Interviewer: Let's begin with the surface the binder covers. The target is a DUF4412 domain-containing protein from Devosia, and the sequence may be one domain of it. The binder is a minibinder of 68 residues. Here are the two starting sequences.

Target sequence: MRIATLAALSAIAFTAPAQADCLADLKSVLTGSLTGGPYVMELVSDDMTMTAEVVPPASIHATTHIGGATQEMTVHDGKAWMQMGGAWTAMPDSMAAQMTAGISGAAGMIDQVAGAECLGSQNFEGKDYLAFKYDFAMAGVESSSTLYADPATKLPLLILGTSTAAGKTTATRATYRYDPSVTVSAPM

Starting binder sequence: SSEPVEFMRRYAEEEFSPRQRRVFEEILRRLRRRFPPDDPAGQRLLIALFMLIVMSPPGRVEAILDLV

Backbone model:
Amino acid sequence: MRIATLAALSAIAFTAPAQADCLADLKSVLTGSLTGGPYVMELVSDDMTMTAEVVPPASIHATTHIGGATQEMTVHDGKAWMQMGGAWTAMPDSMAAQMTAGISGAAGMIDQVAGAECLGSQNFEGKDYLAFKYDFAMAGVESSSTLYADPATKLPLLILGTSTAAGKTTATRATYRYDPSVTVSAPM
Amino acid sequence: SSEPVEFMRRYAEEEFSPRQRRVFEEILRRLRRRFPPDDPAGQRLLIALFMLIVMSPPGRVEAILDLV
């Protein structure tokens, strides 16, 4: 056992640093978006577009365009506001806490991801990314996502998702641009 | 507590289309059958469904009722 087992374990140990636990790598990438610098995210689905300025871990200013209407919200320091009739209106604290948790949603999603697929280096639209697939189901919604991260920074750059609820499948595209000049402040 | 419900009702009155308001009122009716008054899980679900109405394309808002 000592001689042959040690030699086999030593050979595995020399190759192990090139292979990482895929779930741990995905969790690290998702955690990076919570602790990385400020960014702008754009989410596109159907005839809806949301643009969000995000200051991790839980400050966001989001503008949503749906069918010609515009809706605007801010979450900052555990408080939240929505525009009503062109004026900012504060949400109750318990609602703001739920909004804050939802916007920081990577913490809840990280805990619920039981499996992941590491695709390694993938070329997408002429650029090389570090790619992952993951799925999960929640409250009658099944979703599947492909995450493309920057190979150098390990931060998310693009997430392509599909979700199915009530027999309808919706495709989403989220893009991330990291920008240290992004700020979020209370609007009132 | 009633504060989130009061906020959501105000927002629905001021910003929702008639279709969005109908869906929101039906969600309230269905959740009152499933949860005791002021139940925290019922309120969390109501808030989540309210936000889905806010973010849904107008022609798809009734599909949210399938989640309730």

What does the binder meet there?

Designer: Mostly a greasy surface, rich in methionine. Target strands supply Met82 and Met84, a target helix supplies Met95, Gln98 and Met99, and a loop adds Met91 and Pro92. The binder lays two helices over this. Its helix 1 brings Phe7, Met8 and Tyr11 to the methionines, while Glu15 hydrogen-bonds through its side chain to the backbone of target Gly85. Its helix 3 adds Ile47, Phe50, Met51 and Val54. Beyond helix 3, a binder loop reaches target Ile66. Nothing here has been measured in a lab: the structures are computed, and each effect is called from a structure prediction model's own score for the interface.

Interviewer: Take the middle of the binder's helix 1 first. What does the substitution Phe7 to Asn do?

Designer: Predicted affinity decreases sharply, so the parent sequence keeps Phe7. In the parent, that ring touches target Met82, Met84, Thr89, Met91, Pro92 and Met95. For the Asn7 variant, the model cannot place the binder reliably, so there are no new contacts to read. The likely reason is that asparagine is smaller and polar, a poor replacement for an aromatic ring among methionines.

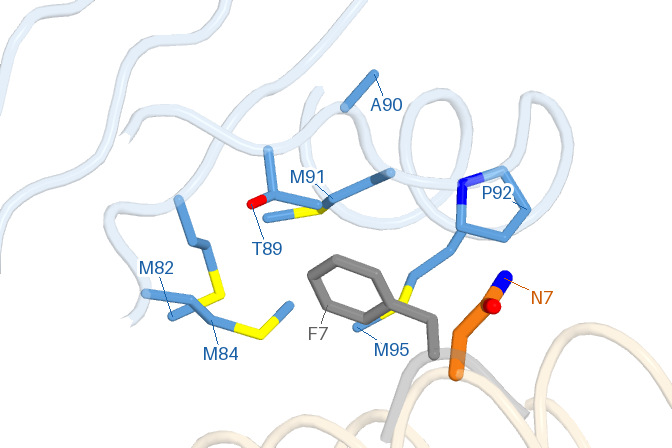
Phe7 to Asn, with the variant laid onto the earlier pose: old side chain gray, new one orange, and target residues including Met82, Met84, Met91, Pro92 and Met95 blue. Dashes in these pictures mark polar contacts in a single prediction; the discussion ignores those that don't recur across predictions.

Interviewer: Next is binder helix 3, at a position without a steady target contact. What about Gln43 to Tyr?

Designer: Predicted affinity decreases, and Gln43 stays. Neither glutamine nor tyrosine makes a lasting contact with the target, so the interface does not explain the drop. Tyrosine is bulkier and aromatic, but the model gives it no partner on the target.

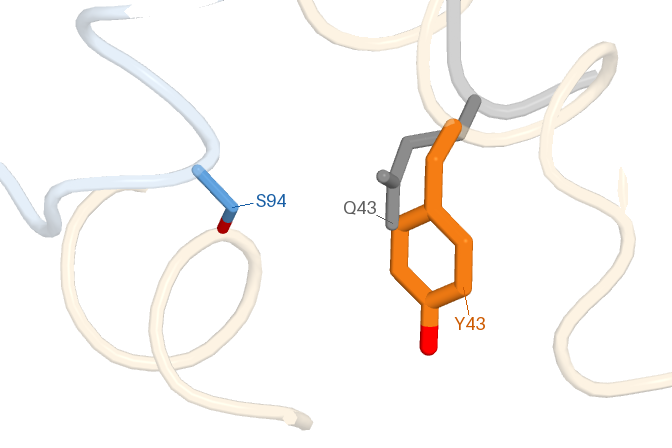
Gln43 to Tyr on the binder, with target Ser94 drawn.

Interviewer: And Ser56 to Glu, in the loop after helix 3?

Designer: This variant also loses predicted affinity, so the parent sequence is unchanged. Ser56 only grazes target Ile66, and Glu56 does the same. A negative charge has little to gain beside an oily isoleucine, which may count against it, but contacts this similar leave the decrease largely unexplained.

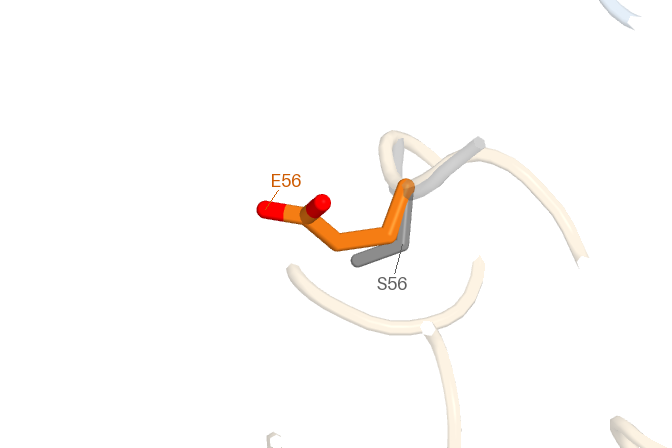
Ser56 to Glu, with the old binder laid onto the new pose; no target residue is close enough to be drawn.

Interviewer: Back on helix 1, next to Phe7, consider Met8 to Tyr.

Designer: Predicted affinity is essentially unchanged, and Met8 is kept. Met8 rests against target Met95, and Tyr8 does too. Both side chains are large enough and greasy enough to share that contact, which probably explains the tolerance. Elsewhere, binder Met51 gains Met82, Met55 gains Thr64, and the backbone of Val54 hydrogen-bonds to Gln71. Those extra contacts bring no clear predicted benefit.

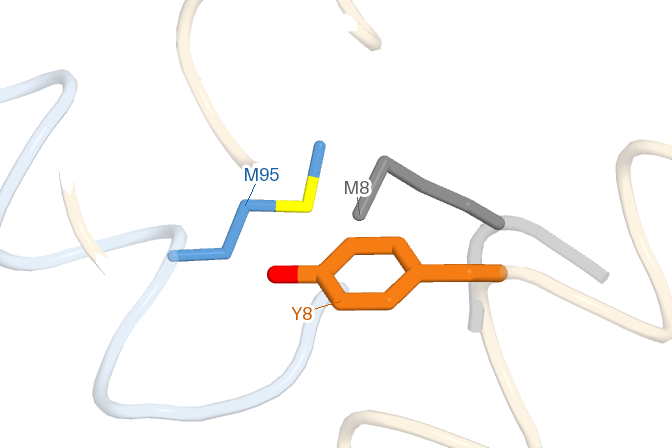
Met8 to Tyr on the binder, beside target Met95.

Interviewer: Now the binder's helix 4, where Ala63 has no steady contact with the target. What follows from Ala63 to Gly?

Designer: Predicted affinity increases, and Gly63 is carried forward into the parent sequence. The new contact is minor: Gly63 comes just within reach of target Ala165. Glycine is the smallest residue, so it may allow a closer approach here, but so slight a touch does not account for the gain.

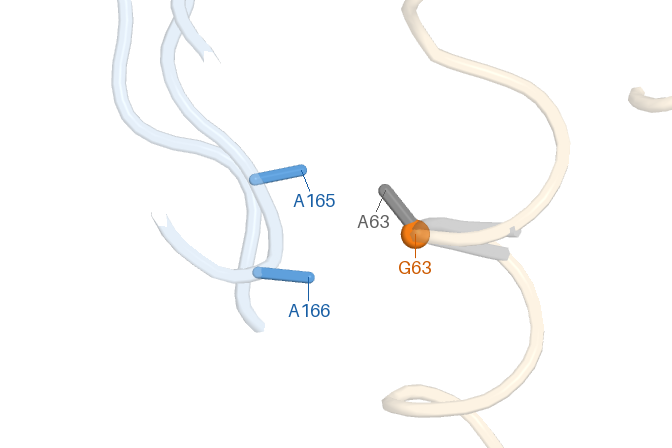
Ala63 to Gly, with the old binder laid onto the new pose and target Ala165 and Ala166 drawn.

Interviewer: With Gly63 in place, return to position 43 in helix 3. How does Gln43 to Glu fare?

Designer: It raises predicted affinity again, so Glu43 joins Gly63 in the parent sequence. Like glutamine before it, Glu43 has no steady target contact. The binder's pose shifts, and Met51, on the same helix, now meets target Met82. That added contact between two greasy side chains fits the increase, though how residue 43 brings it about is unclear. What can be said is that the model prefers a negative charge here to the neutral glutamine.

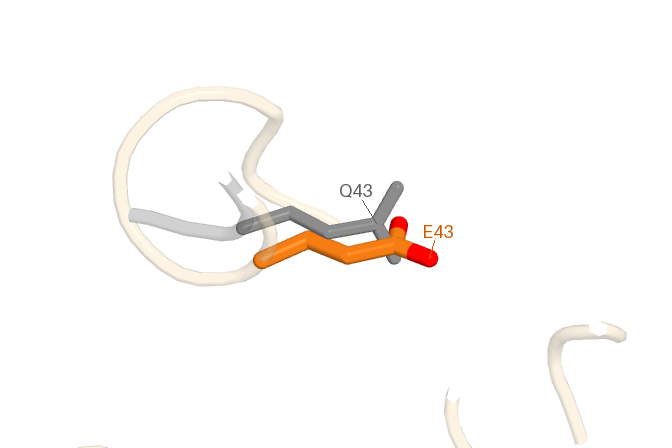
Gln43 to Glu on the binder; no target residue is close enough to be drawn.

Interviewer: Arg34 lies on helix 2, away from the target. What happens with Arg34 to Gln?

Designer: Predicted affinity decreases, and Arg34 remains. Neither side chain contacts the target steadily, yet the pose shifts. Binder Phe7 loses target Thr89, and Glu14 loses Met84. Those losses are consistent with a weaker predicted interface. The substitution also removes a positive charge, but the contacts do not show why that should matter.

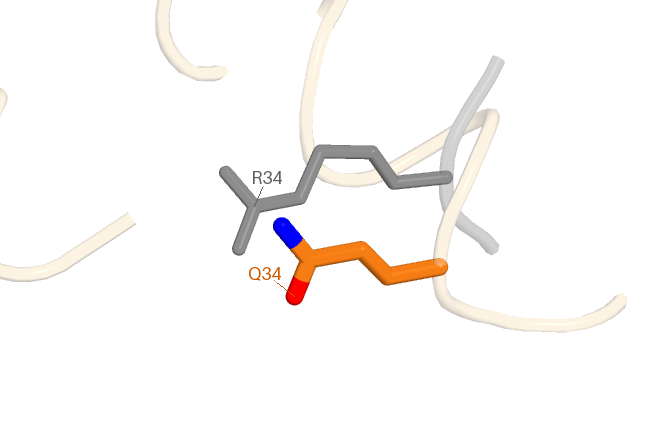
Arg34 to Gln on the binder; no target residue is close enough to be drawn.

Interviewer: Position 7 comes up again, this time with another aromatic residue: Phe7 to Trp.

Designer: Predicted affinity barely moves, so the parent sequence keeps Phe7. Trp7 still covers target Met82, Met84, Met91, Pro92 and Met95. It gives up Thr89 but adds a side-chain hydrogen bond to the backbone of Ala90. Meanwhile, binder Pro4 loses Pro92 and Phe50 loses Met95. The gains and losses may cancel out. Set beside Asn7, this variant suggests that the position needs a large aromatic side chain, not phenylalanine alone.

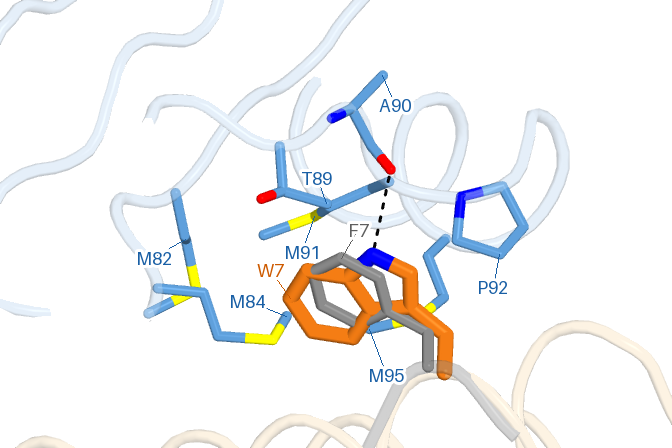
Phe7 to Trp on the binder, among target Met82, Met84, Thr89, Ala90, Met91, Pro92 and Met95.

Interviewer: In the loop after helix 3, Pro57 sits close to target Asp47 and Ile66. What does Pro57 to Ser change?

Designer: It leaves predicted affinity about level, and Pro57 stays. Proline only brushes those two target residues. Ser57 forms a hydrogen bond with Asp47 and sits more firmly against Ile66, while neighboring Pro58 picks up Gly67. On paper the contacts improve, but the prediction shows no matching gain. One polar bond at this spot seems to be worth little.

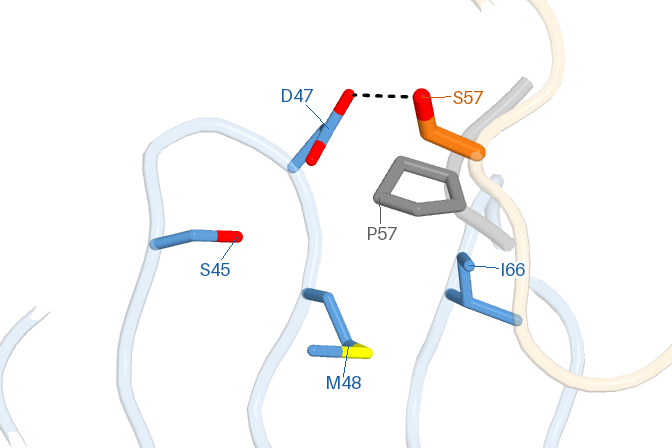
Pro57 to Ser on the binder, near target Ser45, Asp47, Met48 and Ile66.

Interviewer: One turn along helix 1 from Phe7 is Tyr11. What about Tyr11 to Gln?

Designer: Predicted affinity falls a long way, and Tyr11 is retained. Tyr11 lies across target Met82 and Met84, whereas Gln11 keeps only Met84. The pose shifts, costing Phe7 its contact with Met82, Arg10 its contact with Met84, and Pro4 its contact with Pro92. In exchange, Glu3 hydrogen-bonds to both the side chain and the backbone of target Ser94, and Pro4 touches Ser94 as well. The new polar contacts do not make up the difference, probably because glutamine lacks the aromatic ring that covers the methionines.

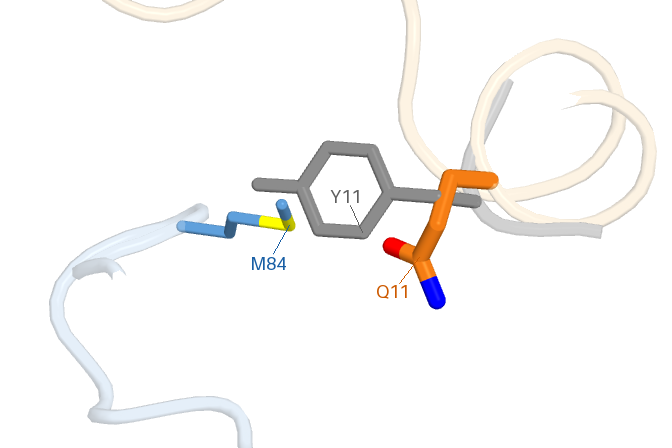
Tyr11 to Gln, with the old binder laid onto the new pose and target Met84 drawn.

Interviewer: Farther along that helix, Glu15 reaches the backbone of target Gly85. Does Glu15 to Gln matter?

Designer: Hardly: predicted affinity stays about the same, and Glu15 is kept. Gln15 preserves both the contact with Met84 and the side-chain hydrogen bond to the Gly85 backbone. The one loss is between binder Glu14 and Met84. Glutamine is close to glutamate in size and can still hydrogen-bond, so the negative charge itself seems dispensable here.

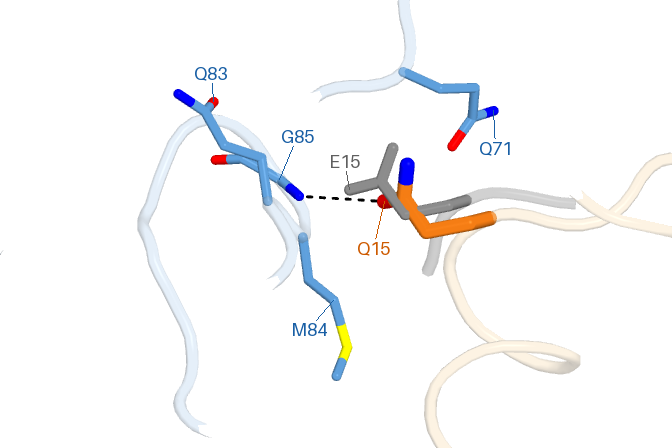
Glu15 to Gln on the binder, near target Gln71, Gln83, Met84 and Gly85.

Interviewer: On helix 3, Phe50 faces target Met95. What is the effect of Phe50 to Val?

Designer: There is a steep decrease in predicted affinity, so Phe50 stays in the parent sequence. Phe50 rests on Met95, and Val50 has no steady target contact at all. Valine is greasy too, so the likely problem is size: it is too small to fill the place of the ring.

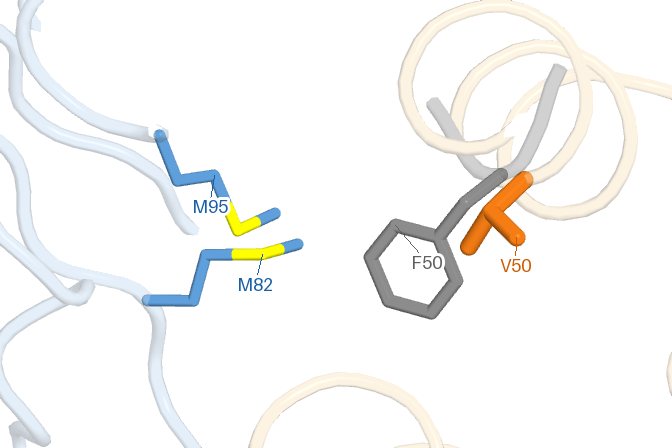
Phe50 to Val on the binder, beside target Met82 and Met95.

Interviewer: Arg10, on helix 1, lies against target Met84. How does Arg10 to Asn compare?

Designer: Predicted affinity shows no real change, and Arg10 remains. The shorter Asn10 only skims Met84, while nearby Glu14 gains a contact with target Gly85. Arginine's length and charge appear to add little at this position, since losing both costs nothing clear.

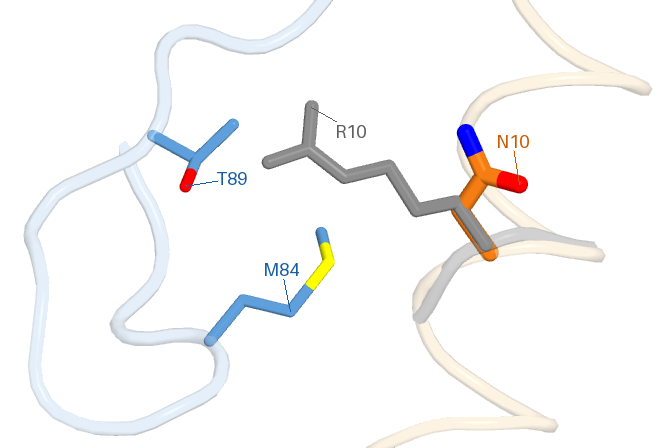
Arg10 to Asn on the binder, near target Met84 and Thr89.

Interviewer: Near the start of helix 1, Pro4 touches target Pro92 and Met95. What does Pro4 to Ala do?

Designer: Predicted affinity holds steady, and Pro4 is kept. Ala4 still meets Met95 but no longer reaches Pro92. A small nonpolar side chain seems to be enough here, so the Pro92 contact from this position looks expendable.

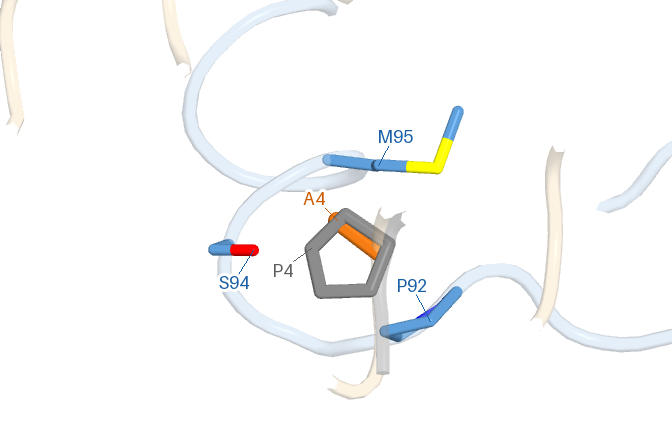
Pro4 to Ala on the binder, near target Pro92, Ser94 and Met95.

Interviewer: Pro57 has already been tried as serine. What about Pro57 to Ala?

Designer: Again there is little difference in predicted affinity, and the parent sequence keeps Pro57. Ala57 brushes Asp47 and Ile66 just as proline does, although neighboring Pro58 loses its contact with Ile66. With serine and alanine both tolerated, the position seems undemanding, whether the side chain is polar or not.

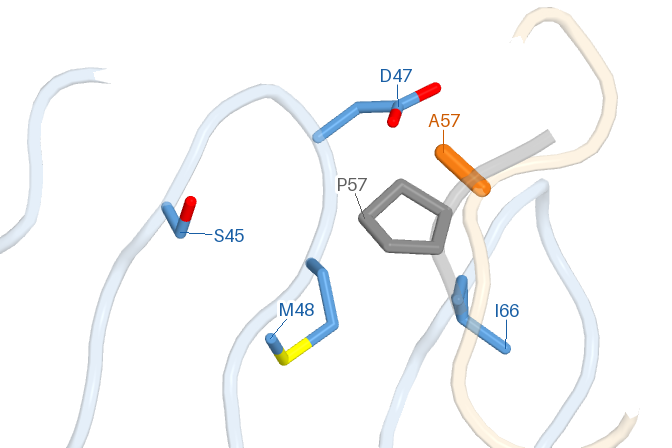
Pro57 to Ala on the binder, near target Ser45, Asp47, Met48 and Ile66.

Interviewer: Arg60, in the same loop, pairs with target Asp46. What happens with Arg60 to Leu?

Designer: Predicted affinity stays roughly where it is, and Arg60 is retained. Arg60 makes a salt bridge with Asp46 and a hydrogen bond to Thr170. Leu60 cannot carry a charge, so the salt bridge goes, and it leans on Ser163 and Thr170 instead. The pose shifts: Pro57 gains Ser45, but Met51 loses Met82 and Pro58 loses Ile66. The new greasy contacts may offset what is lost, so the salt bridge does not look essential.

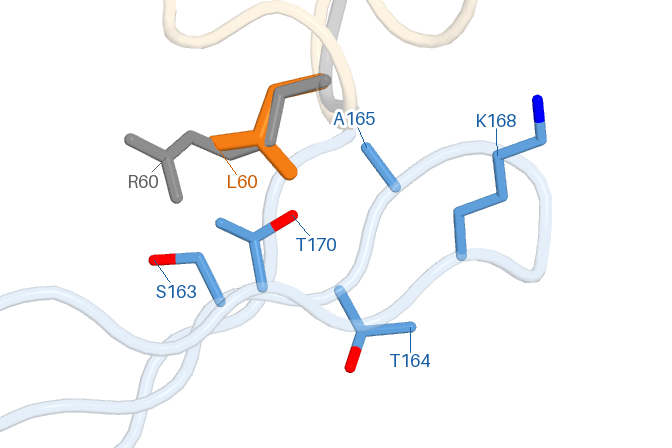
Arg60 to Leu, with the old binder laid onto the new pose and target Ser163, Thr164, Ala165, Lys168 and Thr170 drawn.

Interviewer: That is the last variant. Which sequence stands as the overall best?

Designer: The parent sequence carrying two substitutions, Ala63 to Gly and Gln43 to Glu. Its predicted affinity is far above that of the starting design, and the model is confident in its interface.

Final binder sequence: SSEPVEFMRRYAEEEFSPRQRRVFEEILRRLRRRFPPDDPAGERLLIALFMLIVMSPPGRVEGILDLV

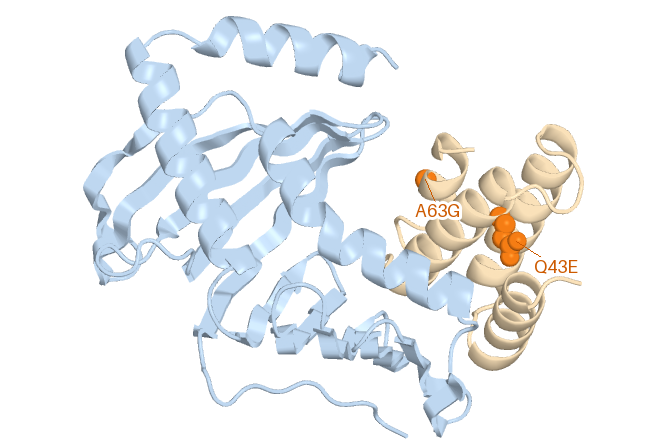
The whole final complex, target pale blue and binder pale orange, with the side chains that differ from the start shown as orange spheres.

Interviewer: So what does this target want from a binder?

Designer: Above all, the predictions favor large aromatic side chains against its methionines. Binder position 7 wants phenylalanine or tryptophan over Met82, Met84, Met91, Pro92 and Met95; asparagine fails there. Position 11 favors tyrosine over glutamine across Met82 and Met84, and position 50 favors phenylalanine over the smaller valine at Met95. Position 8 accepts methionine or tyrosine.

The edges are more forgiving. Position 4 needs only something small and nonpolar, position 10 tolerates asparagine, and position 57 takes proline, serine or alanine. Position 15 works with glutamate or glutamine, both of which keep the hydrogen bond to Gly85. At position 60, leucine does about as well as arginine and its salt bridge.

Some preferences lie outside the direct contacts, and their causes stay uncertain. The model favors glutamate at 43, with tyrosine a poor choice, along with glycine at 63, arginine at 34, and serine over glutamate at 56. The predictions therefore advise against trading the central aromatics for small or polar residues, and against assuming that an added polar contact at the rim will raise affinity.